Biochemist: What is the target here?

Structural biologist: It is the hydrogenase maturation protease from Carboxydocella, possibly just one domain of it. Enzymes of this family trim the large subunit of hydrogenases during assembly. Everything we discuss is computed, not measured: models generate the complexes, and scoring those interfaces gives the predicted effects on binding.

Biochemist: And the site?

Structural biologist: It combines a strand, Gly71 to Phe76, with helix residues including Val139, Glu142, Gln143, Asp146, Phe150 and Tyr151. Loops add Trp66, Lys68 and Pro69. So it is partly greasy, with acidic residues on the helix and a lysine in a loop.

Biochemist: Here are the sequences, starting with the target and then the 76-residue minibinder.
Target: MAKPVVLGLGNPLYRDEGIGIHLLQRLRQSGLASQIKLVDGGTGGLSLLPVIETAAQLLIIDAVNWDKPPGTVGLFSYEQLIQLARPRLSPHQVALADLLALACWRGKLPPDLVLLGIQPADIRPGLELSPQVKAAIPVALEQVYDIIAFYFGAGWHC
Starting binder: SLEEKAELYRELRREVLKLMREGKIKPGPPFEGPASIAAAMAEGAPGALSEEELEKELDGMIEELKKIIEENKKLQ

Backbone model:
Amino acid sequence: MAKPVVLGLGNPLYRDEGIGIHLLQRLRQSGLASQIKLVDGGTGGLSLLPVIETAAQLLIIDAVNWDKPPGTVGLFSYEQLIQLARPRLSPHQVALADLLALACWRGKLPPDLVLLGIQPADIRPGLELSPQVKAAIPVALEQVYDIIAFYFGAGWHC
Amino acid sequence: SLEEKAELYRELRREVLKLMREGKIKPGPPFEGPASIAAAMAEGAPGALSEEELEKELDGMIEELKKIIEENKKLQ
């Protein structure tokens, strides 16, 4: 049985744009670390295609701007992600959407795919998360746990 | 209370996640969690929701989750 894959995306040099990477670090130190495969995808590119296409269960974590209060945590399906307005997406989010569409066209999109998005407050250069996004970390981790436990069913066998 | 509503929301969310795993529902509009409870409760955080605003948002999300679950019960 293949472990769920948790793919963190973002750029930790641009404050809240690094939230996906920061959450990966928290997960690596958590009790979940032995039940999942953690992948630091940085800002992406075609090198992510094998990761996407070989996962049976894929959770992507990234900053997403969908006009919510900063620190809002939301769950997106593939279909919802590609419906987001392109002007609001960062370059790596546009690239991700294109990679997912490519995987879908190739018939290799993971059957269980969700994105956990966190609304940024501040994406200027800097290493520190905004107060709003930092405060969202416990809520985001709880949702990751629930997705692994109740949607992916980690540790579930026939 | 706000804590009680947050707990109810979490339980309903887990139920919906189980239904998604079973293939009984598909996500429609973005399936959103609450605005960060931690951010809303963090002292002095800029842009944080007030307790009243968060409670109102939780009420709306709880209502939506209940509708999704209830509709699935009718199909079973």

Biochemist: The first mutant carries p.Leu17Asp in the binder's first helix, p.Pro29Ala in the loop after it, and p.Ala39Met in the second helix. What do the old residues touch?

Structural biologist: Nothing we can name, because the starting design has no pose the model trusts. The mutant is inferior by the score, so the starting design remains the working design. It has no trustworthy pose either, so the contacts can't explain the result.

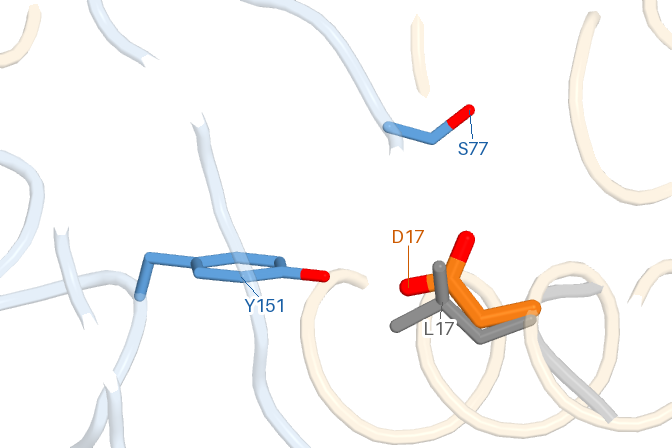
Close-up of p.Leu17Asp, with the old side chain gray, the new one orange and target residues Ser77 and Tyr151 blue; the old binder is laid onto the new pose. Each close-up shows one of several predicted models, with close polar atoms joined by dashes; the discussion ignores those that don't recur across predictions.

Biochemist: Next, three loop swaps together: p.Pro29Glu, p.Phe31Tyr and p.Gly33Ile. The old contacts are still undefined.

Structural biologist: This mutant comes out far ahead in the prediction and becomes the working design. The pose is now defined. Binder Tyr31 and Ile33 form backbone-to-backbone hydrogen bonds with target Leu75 and Val73, and the backbone of Glu29 bonds to Gln80. Tyr31 also rests against Leu75, and Ile33 against Val139 and Gln143. Greasy side chains plausibly suit this stretch, but the swaps came together, so none earns the credit alone.

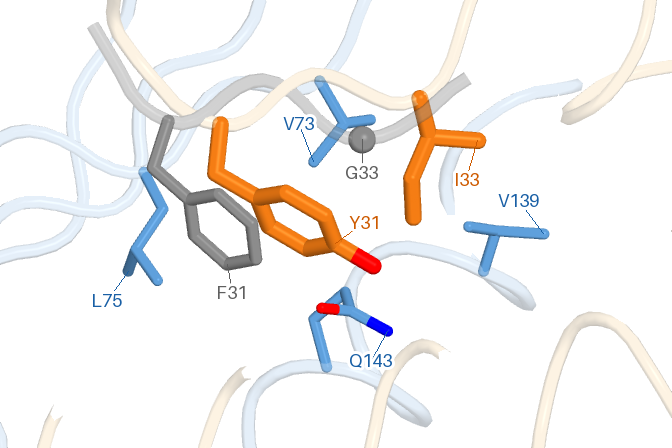
Close-up of p.Phe31Tyr and p.Gly33Ile with target residues Val73, Leu75, Val139 and Gln143.

Biochemist: Now p.Arg13Ile and p.Arg14Gln in the first helix, with p.Tyr31Phe in the loop. Arg13 has a salt bridge to target Glu142, Arg14 has one to Asp146 and also lies against Phe150, and Tyr31 is as you described.

Structural biologist: It is far inferior by the score, and the working design stands. Ile13 turns to Leu75, Gln14 keeps only Phe150, and Phe31 keeps its backbone bond but loses its side-chain contact. Arg10 shifts from Glu142 to Asp146. Losing positive charge beside acidic residues may contribute, though the swaps can't be separated.

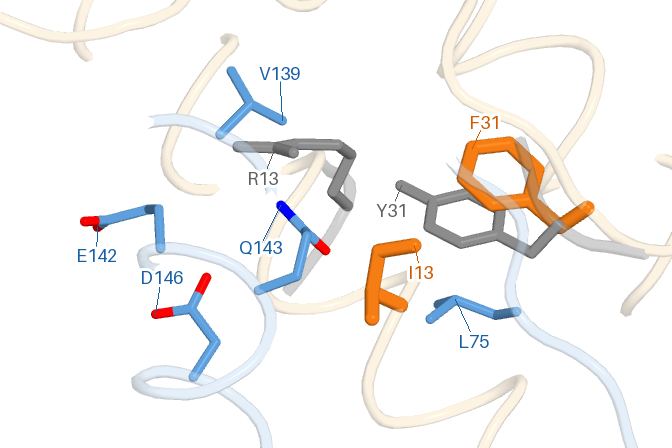
Close-up of p.Tyr31Phe and p.Arg13Ile with target residues Leu75, Val139, Glu142, Gln143 and Asp146.

Biochemist: A single swap next: p.Ala38Thr in the second helix, where the alanine nestles against target Ala136 and Val139.

Structural biologist: The mutant is superior by the score and becomes the working design. Thr38 keeps both neighbours, and its side chain adds a hydrogen bond to the backbone of Gly71. Binder Ala42 also gains contact with Ala135. Threonine probably helps by adding a polar group while staying small.

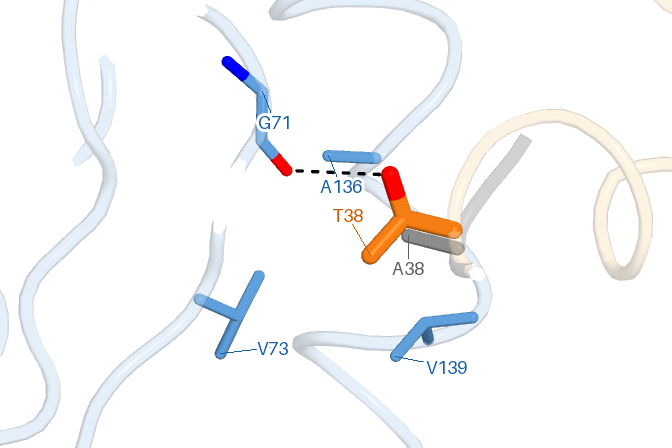
Close-up of p.Ala38Thr with target residues Gly71, Val73, Ala136 and Val139.

Biochemist: Then p.Lys18Arg and p.Met20Lys in the first helix, plus p.Ile33Met in the loop. Lys18 lies along Phe150, Met20 touches Leu75 and Tyr151, and Ile33 holds its backbone bond to Val73 while contacting Val139 and Gln143.

Structural biologist: This one lands far behind in the prediction, so nothing is carried forward. The model no longer settles on a pose, leaving no new contacts to read. Putting a charge at 20, where methionine made greasy contacts, is a plausible problem, but the other swaps may share the blame.

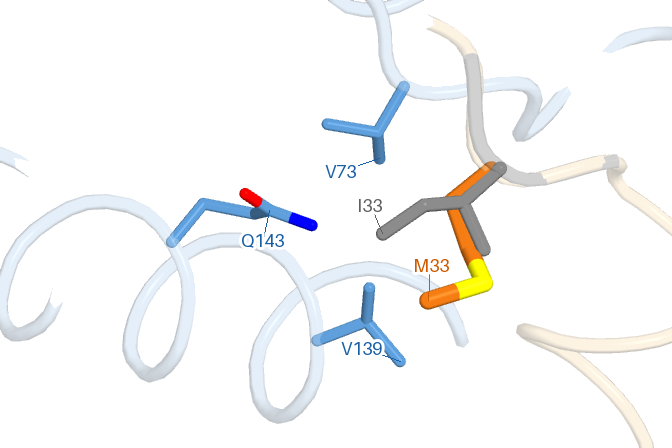
Close-up of p.Ile33Met with target residues Val73, Val139 and Gln143.

Biochemist: What about p.Arg14Ile in the first helix with p.Glu32Asn in the loop? Arg14 pairs with Asp146 and lies on Phe150. Glu32 has a salt bridge to Lys68, a hydrogen bond to Trp66, and contact with Thr72.

Structural biologist: The pair comes out ahead in the prediction, and both swaps enter the working design. Ile14 still contacts Asp146 and Phe150, while Asn32 sits only loosely near the strand and Lys68. Arg10 now pairs with Asp146 and Arg13 with Glu142, and Ile33 reaches Val73. Those neighbouring arginines may make up for the charge lost at 14. The contacts don't show why giving up the Glu32 bonds is tolerated, or which swap helps.

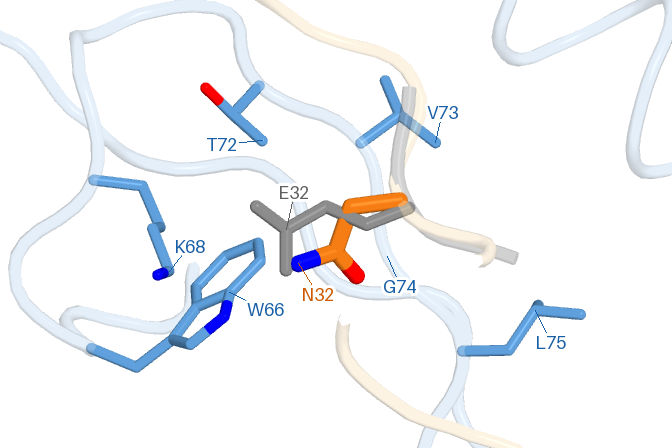
Close-up of p.Glu32Asn with target residues Trp66, Lys68, Thr72, Val73, Gly74 and Leu75.

Biochemist: Now p.Arg10Lys alone, in the first helix. Arg10 has salt bridges to both Glu142 and Asp146.

Structural biologist: It is far inferior by the score, and the working design keeps its arginine. Lys10 only hovers near Asp146. Arg13 loses its salt bridge to Glu142, and Ile14 and Leu17 each lose a contact. Positive charge alone seems insufficient here; arginine's larger charged group may be better able to serve both acids.

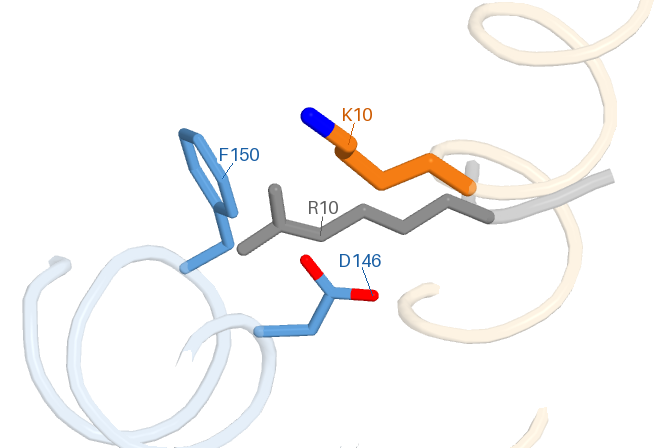
Close-up of p.Arg10Lys with target residues Asp146 and Phe150, the old binder laid onto the new pose.

Biochemist: The same p.Arg10Lys returns with p.Arg21Gln, lower in that helix, and p.Glu29Asn in the loop. Arg21 lies against Tyr151, and Glu29 has a salt bridge to Lys68.

Structural biologist: Again the mutant falls far behind in the prediction, and the working design is unchanged. Lys10 does pair with Glu142 this time, but not with Asp146. Gln21 keeps Tyr151, whereas Asn29 is merely close to Lys68. Arg13 loses Glu142 once more. Asparagine has no charge to offer the lysine, which may add to the cost of the swap at 10.

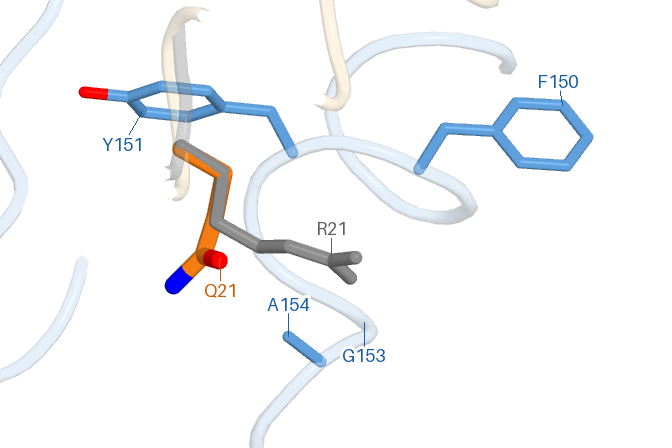
Close-up of p.Arg21Gln with target residues Phe150, Tyr151, Gly153 and Ala154.

Biochemist: Next come p.Arg10Phe and p.Arg13Lys in the first helix, and p.Glu29Pro in the loop. Arg10 and Glu29 have the salt bridges we've covered; Arg13 pairs with Glu142 and hydrogen-bonds to Gln143.

Structural biologist: By the score it is far inferior, so the working design holds. Phe10 makes only faint contact with Asp146. Lys13 keeps Gln143 but pairs with Asp146 instead of Glu142, and Pro29 can't pair with Lys68. Tyr31 gains Leu75, while Pro27 loses Phe76. An uncharged ring is a doubtful partner for acidic residues, though the trio can't be untangled.

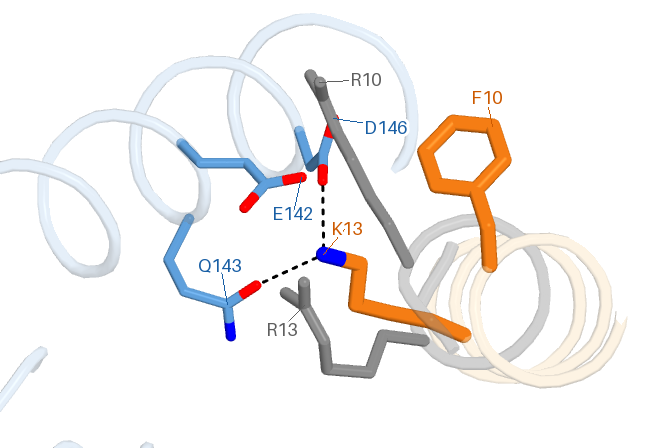
Close-up of p.Arg13Lys and p.Arg10Phe with target residues Glu142, Gln143 and Asp146.

Biochemist: On to p.Pro27Glu, a lone loop swap. Pro27 sits against Leu75, Phe76 and Ser77, and its backbone hydrogen-bonds to Gln80.

Structural biologist: It comes out behind in the prediction, and proline stays. Glu27 is only loosely near Ser77 and Gln80, the backbone bond is gone, and Ile33 loses Val73. A charged side chain is probably a poor match for Leu75 and Phe76.

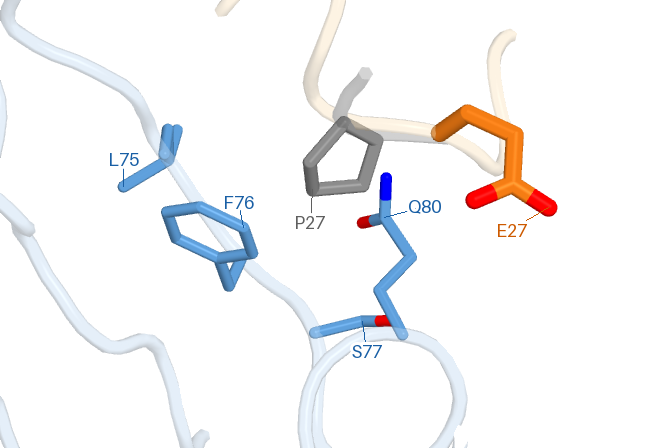
Close-up of p.Pro27Glu with target residues Leu75, Phe76, Ser77 and Gln80.

Biochemist: Then p.Arg21Gln again, now with p.Glu29Gln and, at the start of the second helix, p.Ala35Gly. Ala35 fits against Pro69 and Gly71.

Structural biologist: The mutant is far inferior by the score and is set aside. Gln21 again keeps Tyr151, but Gln29 loses the salt bridge to Lys68. Gly35 gains a backbone hydrogen bond to Thr72, yet its contacts with Pro69 and Gly71 disappear. The lost charge at 29 and lost side chain at 35 are both candidate causes.

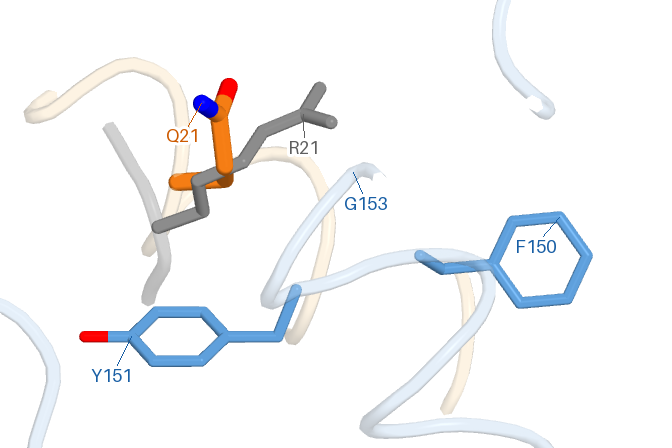
Close-up of p.Arg21Gln with target residues Phe150, Tyr151 and Gly153.

Biochemist: Three swaps on the first helix: p.Arg13Asp, p.Lys18Glu and p.Arg21Ser. The old residues contact Glu142 and Gln143, Phe150, and Tyr151 respectively.

Structural biologist: That puts it far behind in the prediction, with the working design untouched. No reliable pose remains. Placing negative charge near Glu142 and Asp146 likely brings repulsion, although the swaps aren't tested separately.

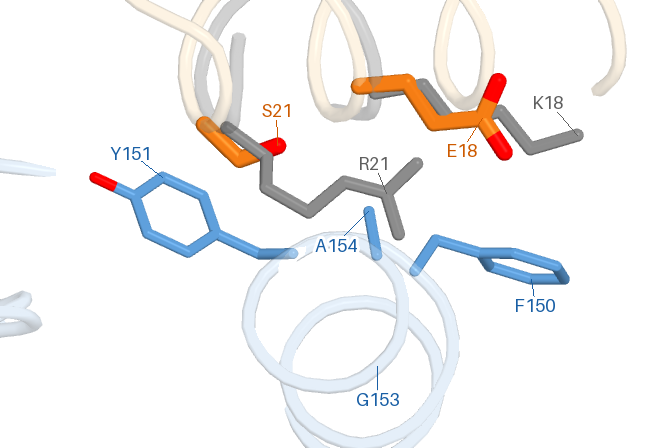
Close-up of p.Arg21Ser and p.Lys18Glu with target residues Phe150, Tyr151, Gly153 and Ala154.

Biochemist: The same helix again, with p.Leu17Ile, p.Lys18Arg and p.Met20Tyr. Leu17 rests on Asp146 and Ile147, Lys18 on Phe150, and Met20 on Tyr151.

Structural biologist: It is far inferior by the score, so all the old residues stay. The model loses confidence in the pose altogether. These swaps broadly preserve charge or greasy character, and with no contacts to compare, the cause stays open.

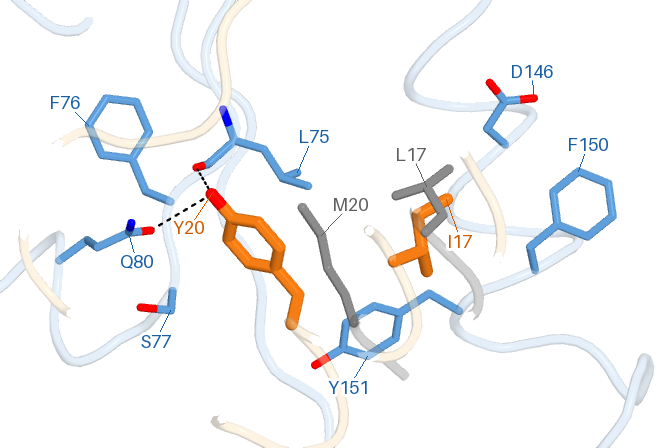
Close-up of p.Met20Tyr and p.Leu17Ile with target residues Leu75, Phe76, Ser77, Gln80, Asp146, Phe150 and Tyr151.

Biochemist: Back to the loop for p.Asn32Tyr alone. Asn32 is only loosely placed near Trp66, Lys68 and the strand.

Structural biologist: This mutant comes out behind in the prediction, and Asn32 is retained. Tyr32 does gain firm contact with Trp66, Lys68 and Thr72, and Pro30 picks up Phe76 and Gln80. But Pro27 loses Leu75, Phe76 and Ser77. The bulky ring may shift the loop, trading one set of contacts for another.

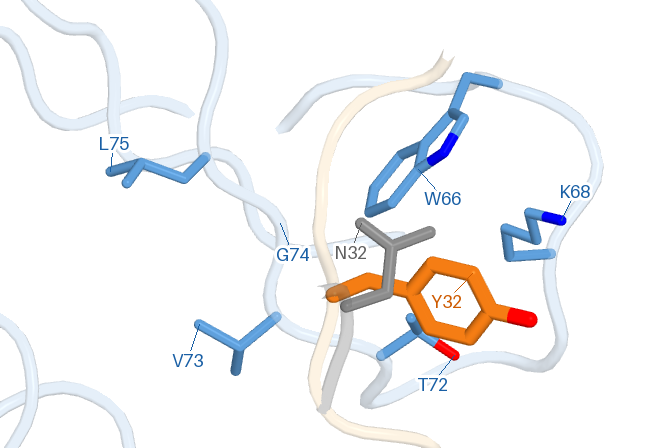
Close-up of p.Asn32Tyr with target residues Trp66, Lys68, Thr72, Val73, Gly74 and Leu75.

Biochemist: Now p.Ala35Leu alone, replacing the alanine that fits against Pro69 and Gly71.

Structural biologist: It is far inferior by the score, and alanine remains. Leu35 contacts Gln132 instead, Thr38 loses its hydrogen bond to Gly71's backbone, and Ile33 loses Val73. Leucine is probably too large for this spot.

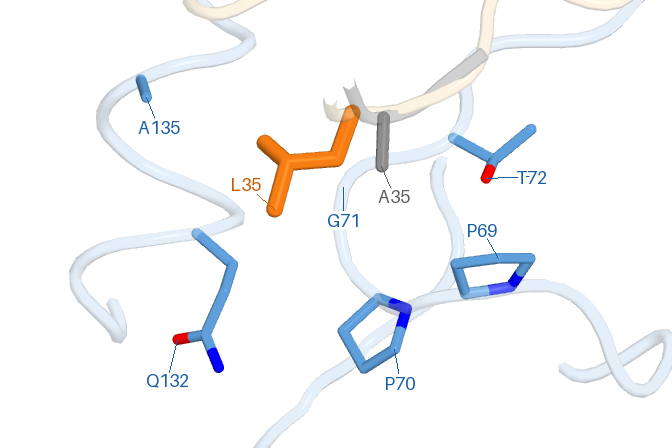
Close-up of p.Ala35Leu with target residues Pro69, Pro70, Gly71, Thr72, Gln132 and Ala135.

Biochemist: Next, p.Leu17Phe in the first helix with p.Lys26Leu in the loop. Leu17 touches Asp146 and Ile147; Lys26 has no steady target contact.

Structural biologist: The prediction puts it far behind, and neither swap is kept. Phe17 spreads over Leu75, Asp146, Ile147, Phe150 and Tyr151, while Leu26 still touches nothing steadily. Pro27 loses Leu75 and Phe76, and Arg13 gives up its hydrogen bond to Gln143. The larger ring may be crowding its neighbours, but the pairing leaves that unproven.

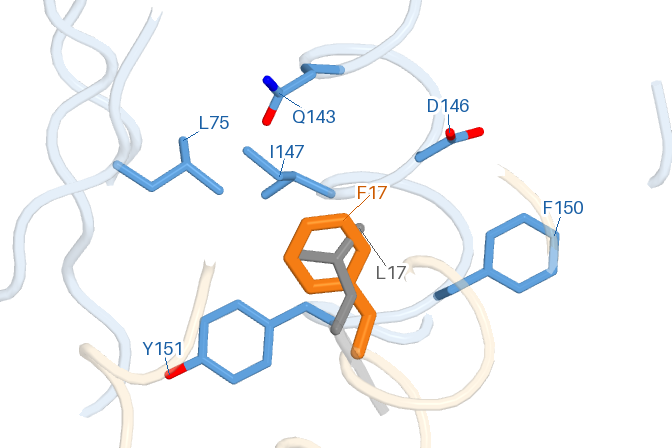
Close-up of p.Leu17Phe with target residues Leu75, Gln143, Asp146, Ile147, Phe150 and Tyr151.

Biochemist: And p.Met20Trp in the first helix, with p.Ala39Gln and p.Met41Arg in the second? Met20 touches Tyr151, Ala39 is just within reach of Ala135, and Met41 lies on Val139.

Structural biologist: It is inferior by the score, so the working design stands. Trp20 covers Leu75, Phe76, Ser77, Val114 and Tyr151, and Arg41 adds a salt bridge to Glu142. Gln39 stays peripheral. Pro27 loses Leu75 and Phe76, and Ile33 loses Val73. The tryptophan's bulk may displace the loop, though the swaps aren't separated.

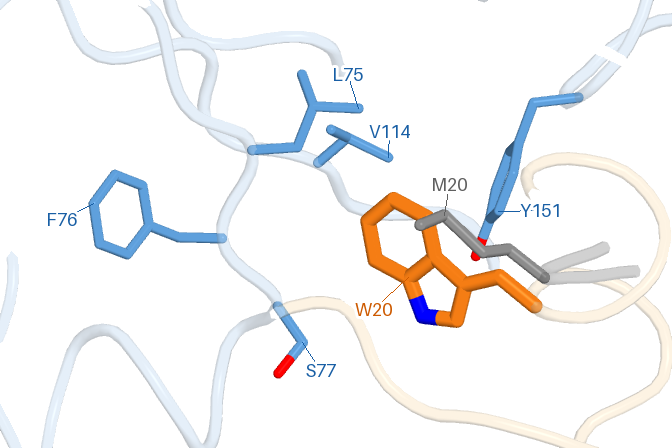
Close-up of p.Met20Trp with target residues Leu75, Phe76, Ser77, Val114 and Tyr151.

Biochemist: So which design finishes on top?

Structural biologist: The one that took in p.Arg14Ile and p.Glu32Asn, on top of p.Ala38Thr and the loop swaps at 29, 31 and 33. It is far superior to the starting design by the score, with a confident predicted interface.
Final binder: SLEEKAELYRELRIEVLKLMREGKIKPGEPYNIPASITAAMAEGAPGALSEEELEKELDGMIEELKKIIEENKKLQ

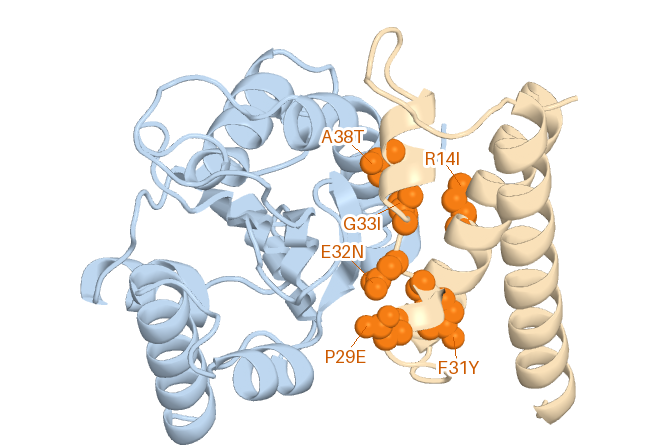
The whole final complex, target pale blue and binder pale orange, with the side chains that differ from the start as orange spheres.

Biochemist: What does this target want from a binder?

Structural biologist: The predictions favor arginine at 10, facing Glu142 and Asp146; even lysine alone costs a lot there. Arginine at 13 also looks favorable, but every swap there came with others. Position 14 accepts isoleucine against Phe150, at least alongside Asn32.

Further along that helix, Leu17, Lys18 and Met20 are best left alone: every swap tried there sits in a losing mutant, always in company. Larger rings at 17 and 20 gain contacts without gaining rank. Arg21 is less clear, since glutamine keeps its contact with Tyr151.

In the loop, keep Pro27 against Leu75 and Phe76, and avoid a charge there. Glutamate at 29 can pair with Lys68, and Tyr31 and Ile33 line up with the strand, though their separate contributions are unresolved. At 32, the predictions favor asparagine over bulky tyrosine.

In the second helix, position 35 wants something small: leucine is clearly too much, and glycine also loses, though in company. Thr38 is the best-supported gain, because it was tested alone. The general lesson is to match the acids with arginine, keep greasy residues on the strand, and distrust added bulk that pulls neighbours out of place.